Researcher: The surface this antibody Fv covers is a largely helical, glutamate-rich face of a DUF4325 domain-containing protein from Pseudomonadota, along with neighbouring strands that carry a lysine and hydrophobic side chains.

The target is: MAVQKVLNIAKDFSRYPAGRVVTDGPYSGQGFREEFLVPAMEAGEKFTIDLDGTRGYGSSFLEEAFGGLVREGYSSEKILSLLTFQTNDESLIIEIREYIKDA

The starting binder is: VH: QVQLQESGPGLVKPSETLSLTCTVSGGSMAFFYWSWIRQPPGKGLEWIGYIYNLDTTHYNPSLKSRVTISVDTAKNQFSLNLNSVTAADTAVYYCARGRGGYTRRGGGRGRMDVWGQGTPVTVSS VL: DIVMTQSPLSLPVTPGEPASMSCRSSQSLVSSKGRNYLDWYLQKPGQSPQLLIYLASRRASGVSDRFSGSGSGTNFTLKISRVEAEDVGVYYCMQSLQVSLTFGPGTKVDIK

Backbone model:
């Protein structure tokens, strides 16, 4: 499986990602991390998150999803070695990388 | 909106191989569990196996020696082969998408939120 | 493998009244993270199963709030606060903790 594995948040998770923890709603950052990001990290292969097509992202969603990977016990270096992004909004990449580094 | 459709022969002779295909539309196949489940007439549900994230398979231990589940990403399909069938394999066969992630600590392999309509298979001479 | 049992196997109901059914597992369904990996499915007559509840208590998308799940460890309950005619069918619990998934035998809900 050398095929690039791309997850589109809008298509595969929600067009309306919102909230930090699972008690905030069905499409929270914790929910996204647990369903998709943790298993992708466990697979140990490079993967890509396509950020386009949603109605936007709150900082709590992004910090819990991606900064929360560090709190799950993955190093920032390992996360950034496996994870890449596709987006028309490059500022999201900068923001997410800061959450991963500062967590 | 993800949709699943089973296809394959409705009649299979004893000792032959049952082959079914599930076509996935409206979603990605990576990052999900793709399961086969069967239901003998008048009986409950029995999980046959799944393929996770295109490459990781697990099978019901009672069927493991006869079962192969595979994926064809070009056609957006996954398939079931069940060898050496008998009358006991007569059932309605369902495909389903499971959500959640694999972890070494267990859990997260269910949540089958999309099902095909089911395809009846009869094993008869 | 984890053995799943359900009671009662047959549950006659009256529309408008509450209903309750139980599911038990031979081993704890709690993961190291404290989650109970137990699903509930409804199979209406002539239809495919549909997911009602996952993680013991979380309703699947589009499922009426008349359905609620509870329980932990080895003992789980599904409740319908007000039964409607479309709730008729067989309710299956399923453990999803192990790599091998296991359904219970089902509770058949029928109108009296």

Modeller: All structures and binding outcomes here are computed predictions, not measurements. Residues are numbered sequentially along each chain, without an antibody numbering scheme. Each trial is compared with the reference, the best design so far.

Researcher: What happens with heavy-chain G27L and F32L, both in CDR-H1?

Modeller: Predicted binding is greatly reduced. In the reference, heavy-chain Gly27 grazes target Lys11, and heavy-chain Phe32 rests against target Phe36. The variant has no reliable pose, so lost aromatic packing is only a possible cause.

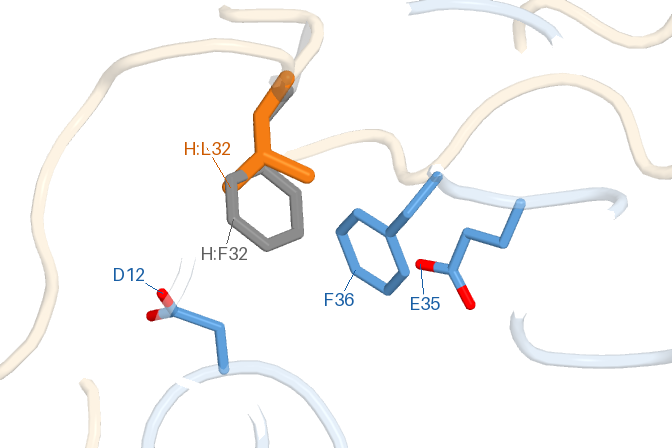
Heavy-chain F32L overlaid on the earlier pose near target Asp12, Glu35 and Phe36, with the old side chain gray, the new orange and target residues blue. Each close-up shows one of several predicted models, with close polar atoms joined by dashes; the text counts only contacts that most of the models share.

Researcher: And heavy-chain L54Y with light-chain R58N?

Modeller: This pair comes out ahead in the prediction and becomes the reference. In CDR-H2, Leu54 touches only target Lys5, whereas the larger Tyr54 also reaches target Val3. That broader contact may outweigh the losses: light-chain position 58 leaves target Val22, and hydrogen bonds to target Asp12 and Lys5 disappear.

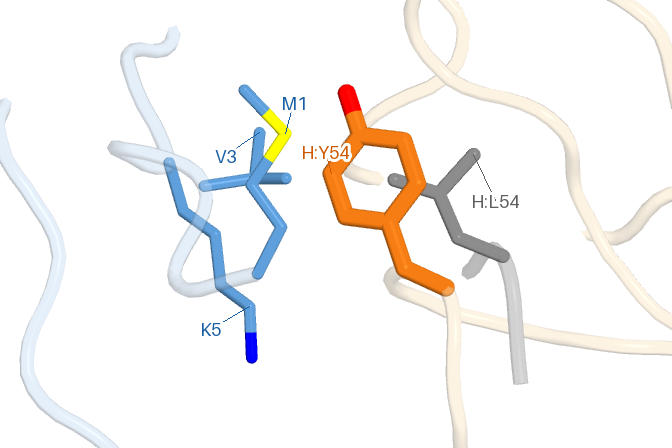
Heavy-chain L54Y beside target Met1, Val3 and Lys5.

Researcher: What about heavy-chain G26A, F32L, Y52S and G100V?

Modeller: Together they are predicted to destabilize the complex severely. Heavy-chain Tyr52 lies against target Pro39 and hydrogen-bonds to the backbone of target Ala40, and serine is probably too short to do both. Heavy-chain Phe32 loses its ring too, but without a trustworthy pose the blame stays shared.

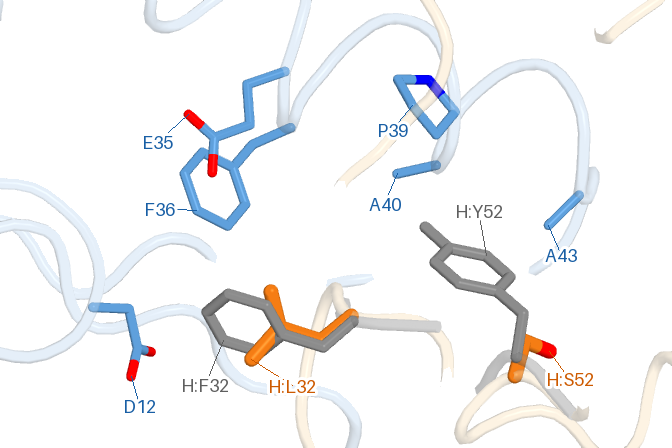
Heavy-chain Y52S and F32L overlaid on the earlier pose near target Phe36, Pro39 and Ala40.

Researcher: How does heavy-chain Y54L fare with light-chain K33D, R35Y and L97R?

Modeller: It is inferior by the score. Light-chain Lys33 and Arg35 form salt bridges with target Glu72 and Glu34 respectively, and their replacements make no lasting contact. Heavy-chain Leu54 gives up target Val3, and heavy-chain Tyr52 loses its hold. Regained hydrogen bonds to target Asp12 apparently cannot compensate.

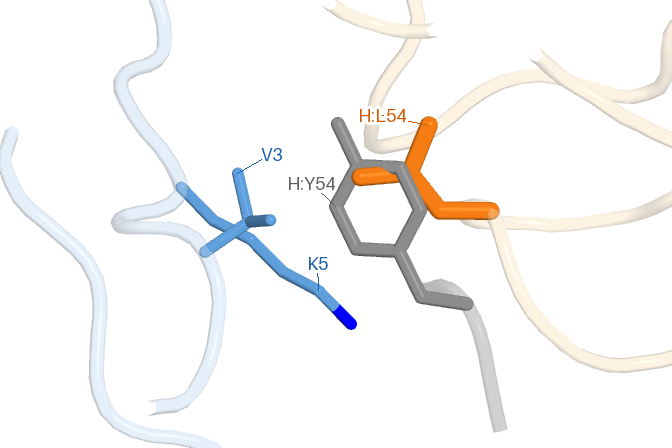
Heavy-chain Y54L beside target Val3 and Lys5.

Researcher: What do heavy-chain A30L and D55Q do?

Modeller: Predicted binding is improved, and both swaps carry forward. Heavy-chain Leu30 reaches target Lys5, which alanine does not in the reference. Heavy-chain Asp55 sits near the like-charged target Glu45, while neutral Gln55 hydrogen-bonds to both that glutamate and target Lys5, plausibly turning repulsion into attraction.

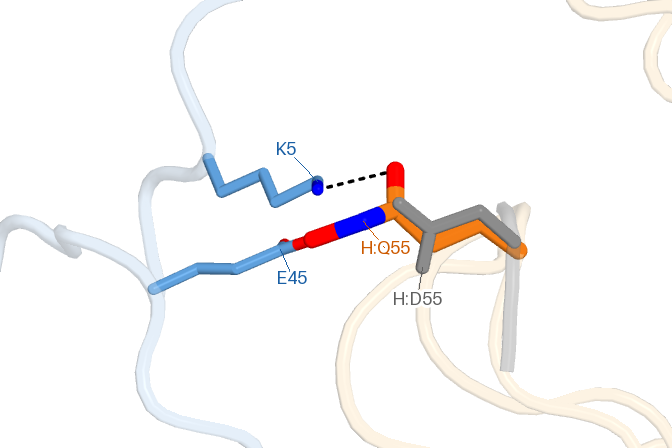
Heavy-chain D55Q with target Lys5 and Glu45.

Researcher: And heavy-chain Y52V with G100R?

Modeller: That trial falls far behind in the prediction, with no dependable pose. Valine lacks the ring and hydroxyl that heavy-chain Tyr52 offers target Pro39, Ala40 and Ala43. Heavy-chain Gly100 skims the target helix, so arginine may not fit despite the acidic neighbours.

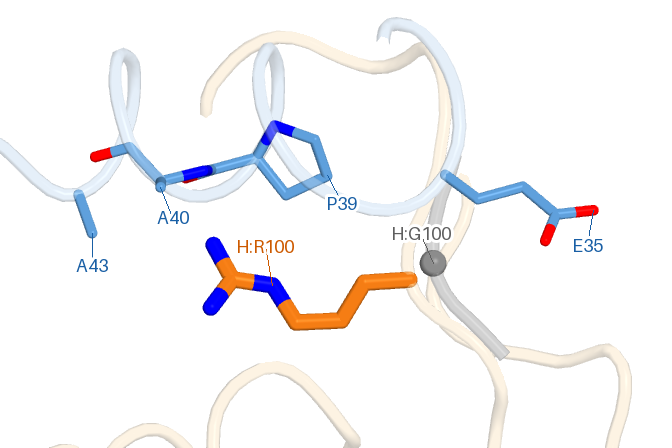
Heavy-chain G100R near target Glu35, Pro39, Ala40 and Ala43.

Researcher: What about heavy-chain L30V, Q55D and G107Y with light-chain N58R?

Modeller: The combination is predicted to be strongly deleterious. Heavy-chain Asp55 forms a salt bridge with target Lys5, but replaces glutamine's hydrogen bonds with a negative charge beside target Glu45, a likely cost. Heavy-chain Val30 still meets target Lys5, heavy-chain Tyr107 finds no stable partner, and light-chain Arg58 returns to target Val22.

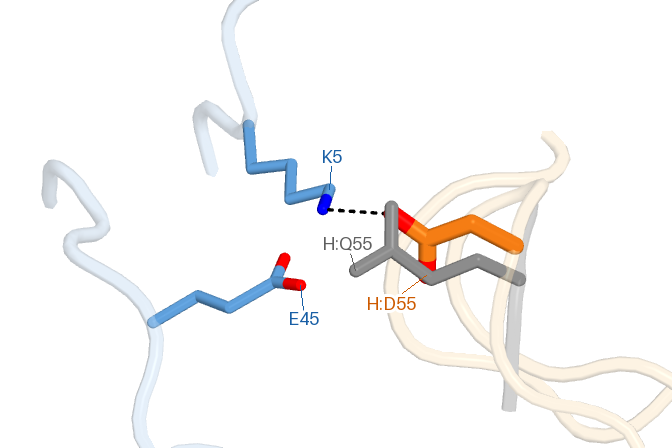
Heavy-chain Q55D with target Lys5 and Glu45.

Researcher: Suppose the swaps are heavy-chain L30E, F32L, Y52S and R111M.

Modeller: Predicted binding is sharply reduced, and the binder cannot be placed with confidence. The swaps remove two contacting rings, the leucine against target Lys5, and the charge that pairs heavy-chain Arg111 with target Glu35. Any of these could matter.

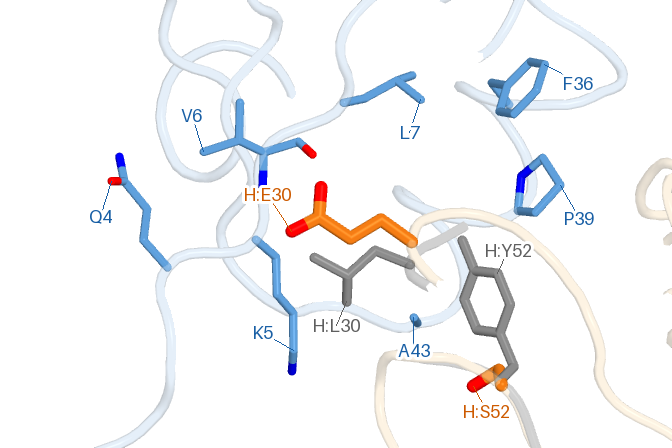
Heavy-chain Y52S and L30E overlaid on the earlier pose near target Lys5, Pro39 and Ala43.

Researcher: And heavy-chain T57P and R104F with light-chain Y37I and L101R?

Modeller: This design is superior by the score and becomes the reference. None of the old residues holds a steady contact, and of the new ones only heavy-chain Phe104 brushes the target, at Glu72. Elsewhere, heavy-chain Tyr33 gains target Pro39 and heavy-chain Gln55 shifts its hydrogen bonding to the backbone of target Ala43, while some packing on target Glu35 and Phe36 is lost. The benefit may be indirect, as the swapped residues' contacts do not explain it.

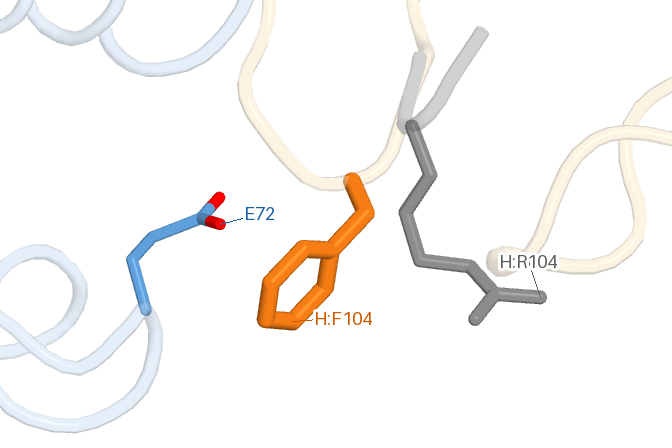
Heavy-chain R104F near target Glu72, with the old binder overlaid on the new pose.

Researcher: What follows from heavy-chain F32A, R99K and R111A with light-chain R35Y?

Modeller: They are predicted to destabilize the complex greatly, leaving no credible pose. In the reference, heavy-chain Arg99 and Arg111 both pair with target Glu35, and light-chain Arg35 with target Glu34. Only the lysine keeps a positive charge, and alanine removes the ring against target Phe36, so both attraction and packing probably suffer.

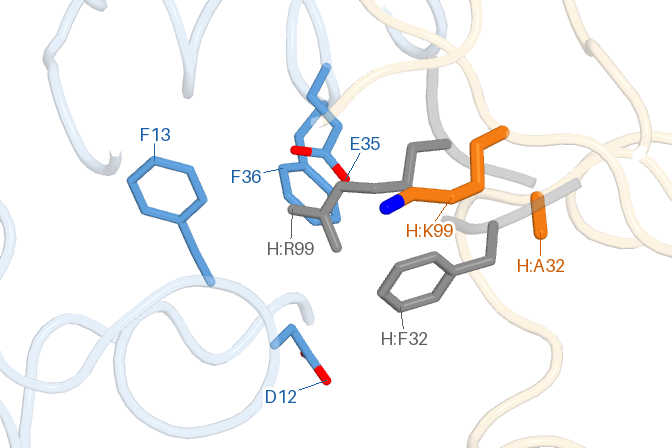
Heavy-chain R99K and F32A near target Asp12, Phe13, Glu35 and Phe36.

Researcher: How about heavy-chain L30R, R99S, F104T and R111N?

Modeller: This set comes out far behind in the prediction. Both arginines that bridge to target Glu35 are gone, and heavy-chain Arg30 would put positive charge beside target Lys5. The pose is uncertain, so this charge mismatch is an inference.

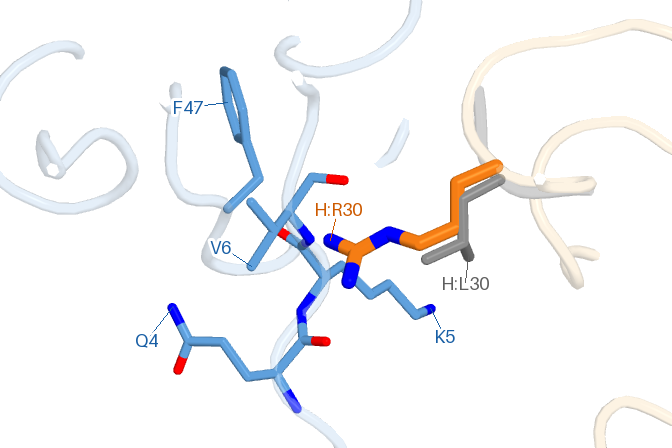
Heavy-chain L30R overlaid on the earlier pose near target Gln4, Lys5, Val6 and Phe47.

Researcher: And heavy-chain Q55H with G100K?

Modeller: The pair is predicted to be highly deleterious, and no reliable pose emerges. Histidine may not reproduce glutamine's hydrogen bond to target Ala43, and lysine may crowd target Glu35 and Pro39, which the glycine just touches.

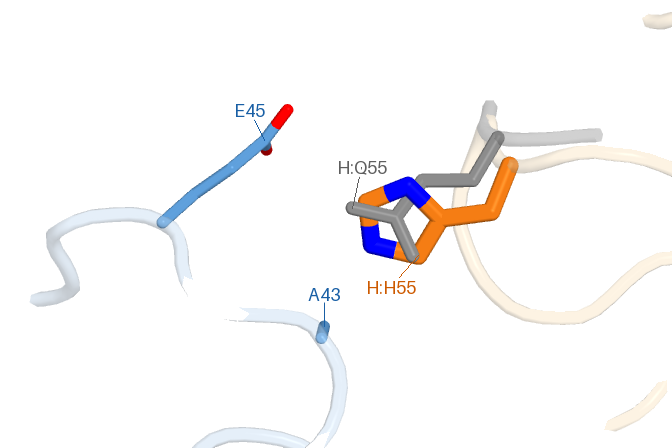
Heavy-chain Q55H overlaid on the earlier pose near target Ala43 and Glu45.

Researcher: What do heavy-chain Y52W and R105S give?

Modeller: The result is far inferior by the score. Heavy-chain Trp52 lies against target Pro39 and Ala43 but lacks tyrosine's hydrogen bond to target Ala40, suggesting that a ring alone is insufficient. However, heavy-chain Ser105 also forfeits arginine's salt bridge with target Glu42, so the causes cannot be separated.

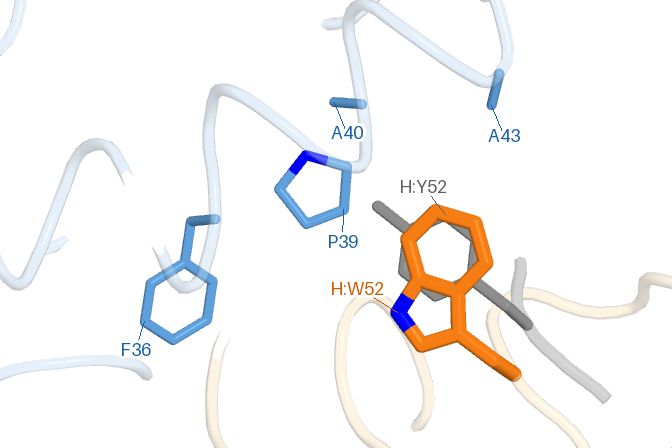
Heavy-chain Y52W near target Phe36, Pro39, Ala40 and Ala43.

Researcher: What about heavy-chain F32H and G106P?

Modeller: Predicted binding is much reduced. Heavy-chain His32 keeps phenylalanine's contacts with target Asp12 and Phe36, while heavy-chain Pro106 loses a faint touch on target Val38 and heavy-chain Tyr33 leaves target Pro39. These changes hardly explain so large a drop, though histidine's polarity or proline's constraint on CDR-H3 might.

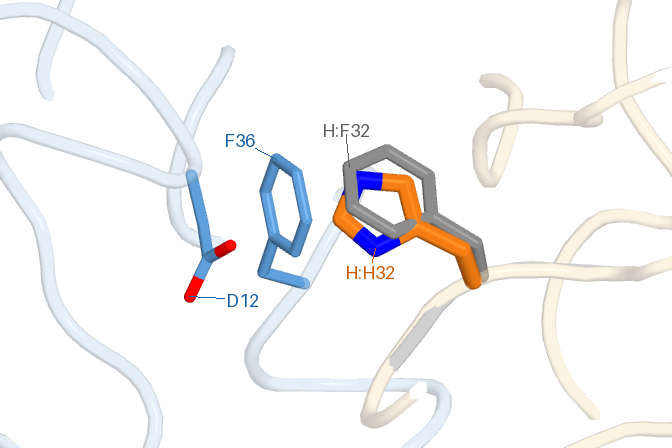
Heavy-chain F32H beside target Asp12 and Phe36.

Researcher: And heavy-chain Q55D with F104R?

Modeller: It lands far behind in the prediction. Heavy-chain Asp55 loses the hydrogen bond to target Ala43 and again faces target Glu45. Heavy-chain Arg104 meets target Tyr74 and bridges to target Glu42, but heavy-chain Arg105 loses its own bridge there, so the added charge probably gains little.

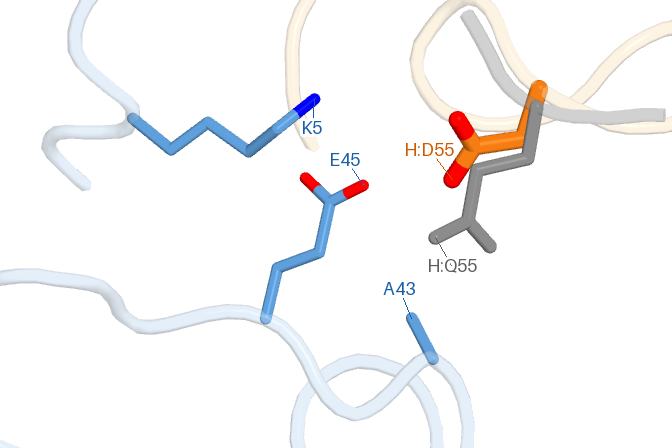
Heavy-chain Q55D near target Lys5, Ala43 and Glu45.

Researcher: Which design is best overall?

Modeller: The one carrying heavy-chain A30L, L54Y, D55Q, T57P and R104F with light-chain Y37I, R58N and L101R. It is far superior to the start by the score, and its interface is confidently predicted.

Its sequence is: VH: QVQLQESGPGLVKPSETLSLTCTVSGGSMLFFYWSWIRQPPGKGLEWIGYIYNYQTPHYNPSLKSRVTISVDTAKNQFSLNLNSVTAADTAVYYCARGRGGYTFRGGGRGRMDVWGQGTPVTVSS VL: DIVMTQSPLSLPVTPGEPASMSCRSSQSLVSSKGRNILDWYLQKPGQSPQLLIYLASNRASGVSDRFSGSGSGTNFTLKISRVEAEDVGVYYCMQSLQVSRTFGPGTKVDIK

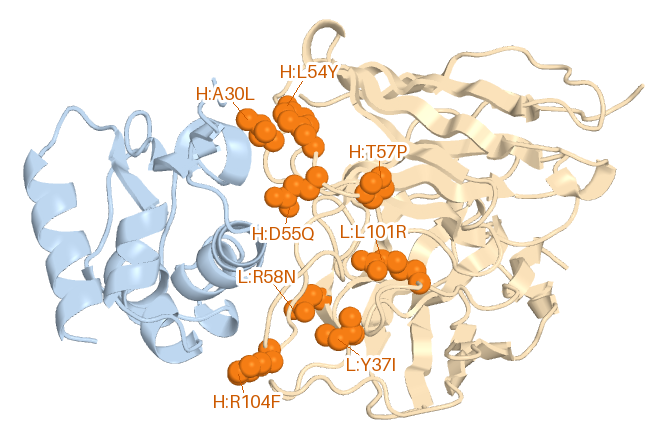
The final complex, with the target pale blue, the binder pale orange and side chains that differ from the start as orange spheres.

Researcher: So what does this target want from a binder?

Modeller: The predictions favor an aromatic core with positive charges alongside. Heavy-chain Phe31, never swapped, covers the target's strands, heavy-chain Phe32 meets target Phe36, and heavy-chain Tyr52 supplies both packing and a backbone hydrogen bond. Around target Lys5 and Glu45, they favor bulky heavy-chain Leu30 and Tyr54 with neutral, polar Gln55. Heavy-chain Arg99, Arg105 and Arg111 and light-chain Lys33 and Arg35 complement the target's glutamates.

Because every trial combines swaps, single-position preferences remain inferences. Still, the predictions argue against aspartate at heavy-chain 55, replacing heavy-chain Phe32 or Tyr52, adding bulk at heavy-chain Gly100, and removing the charges that pair with the target's acidic face.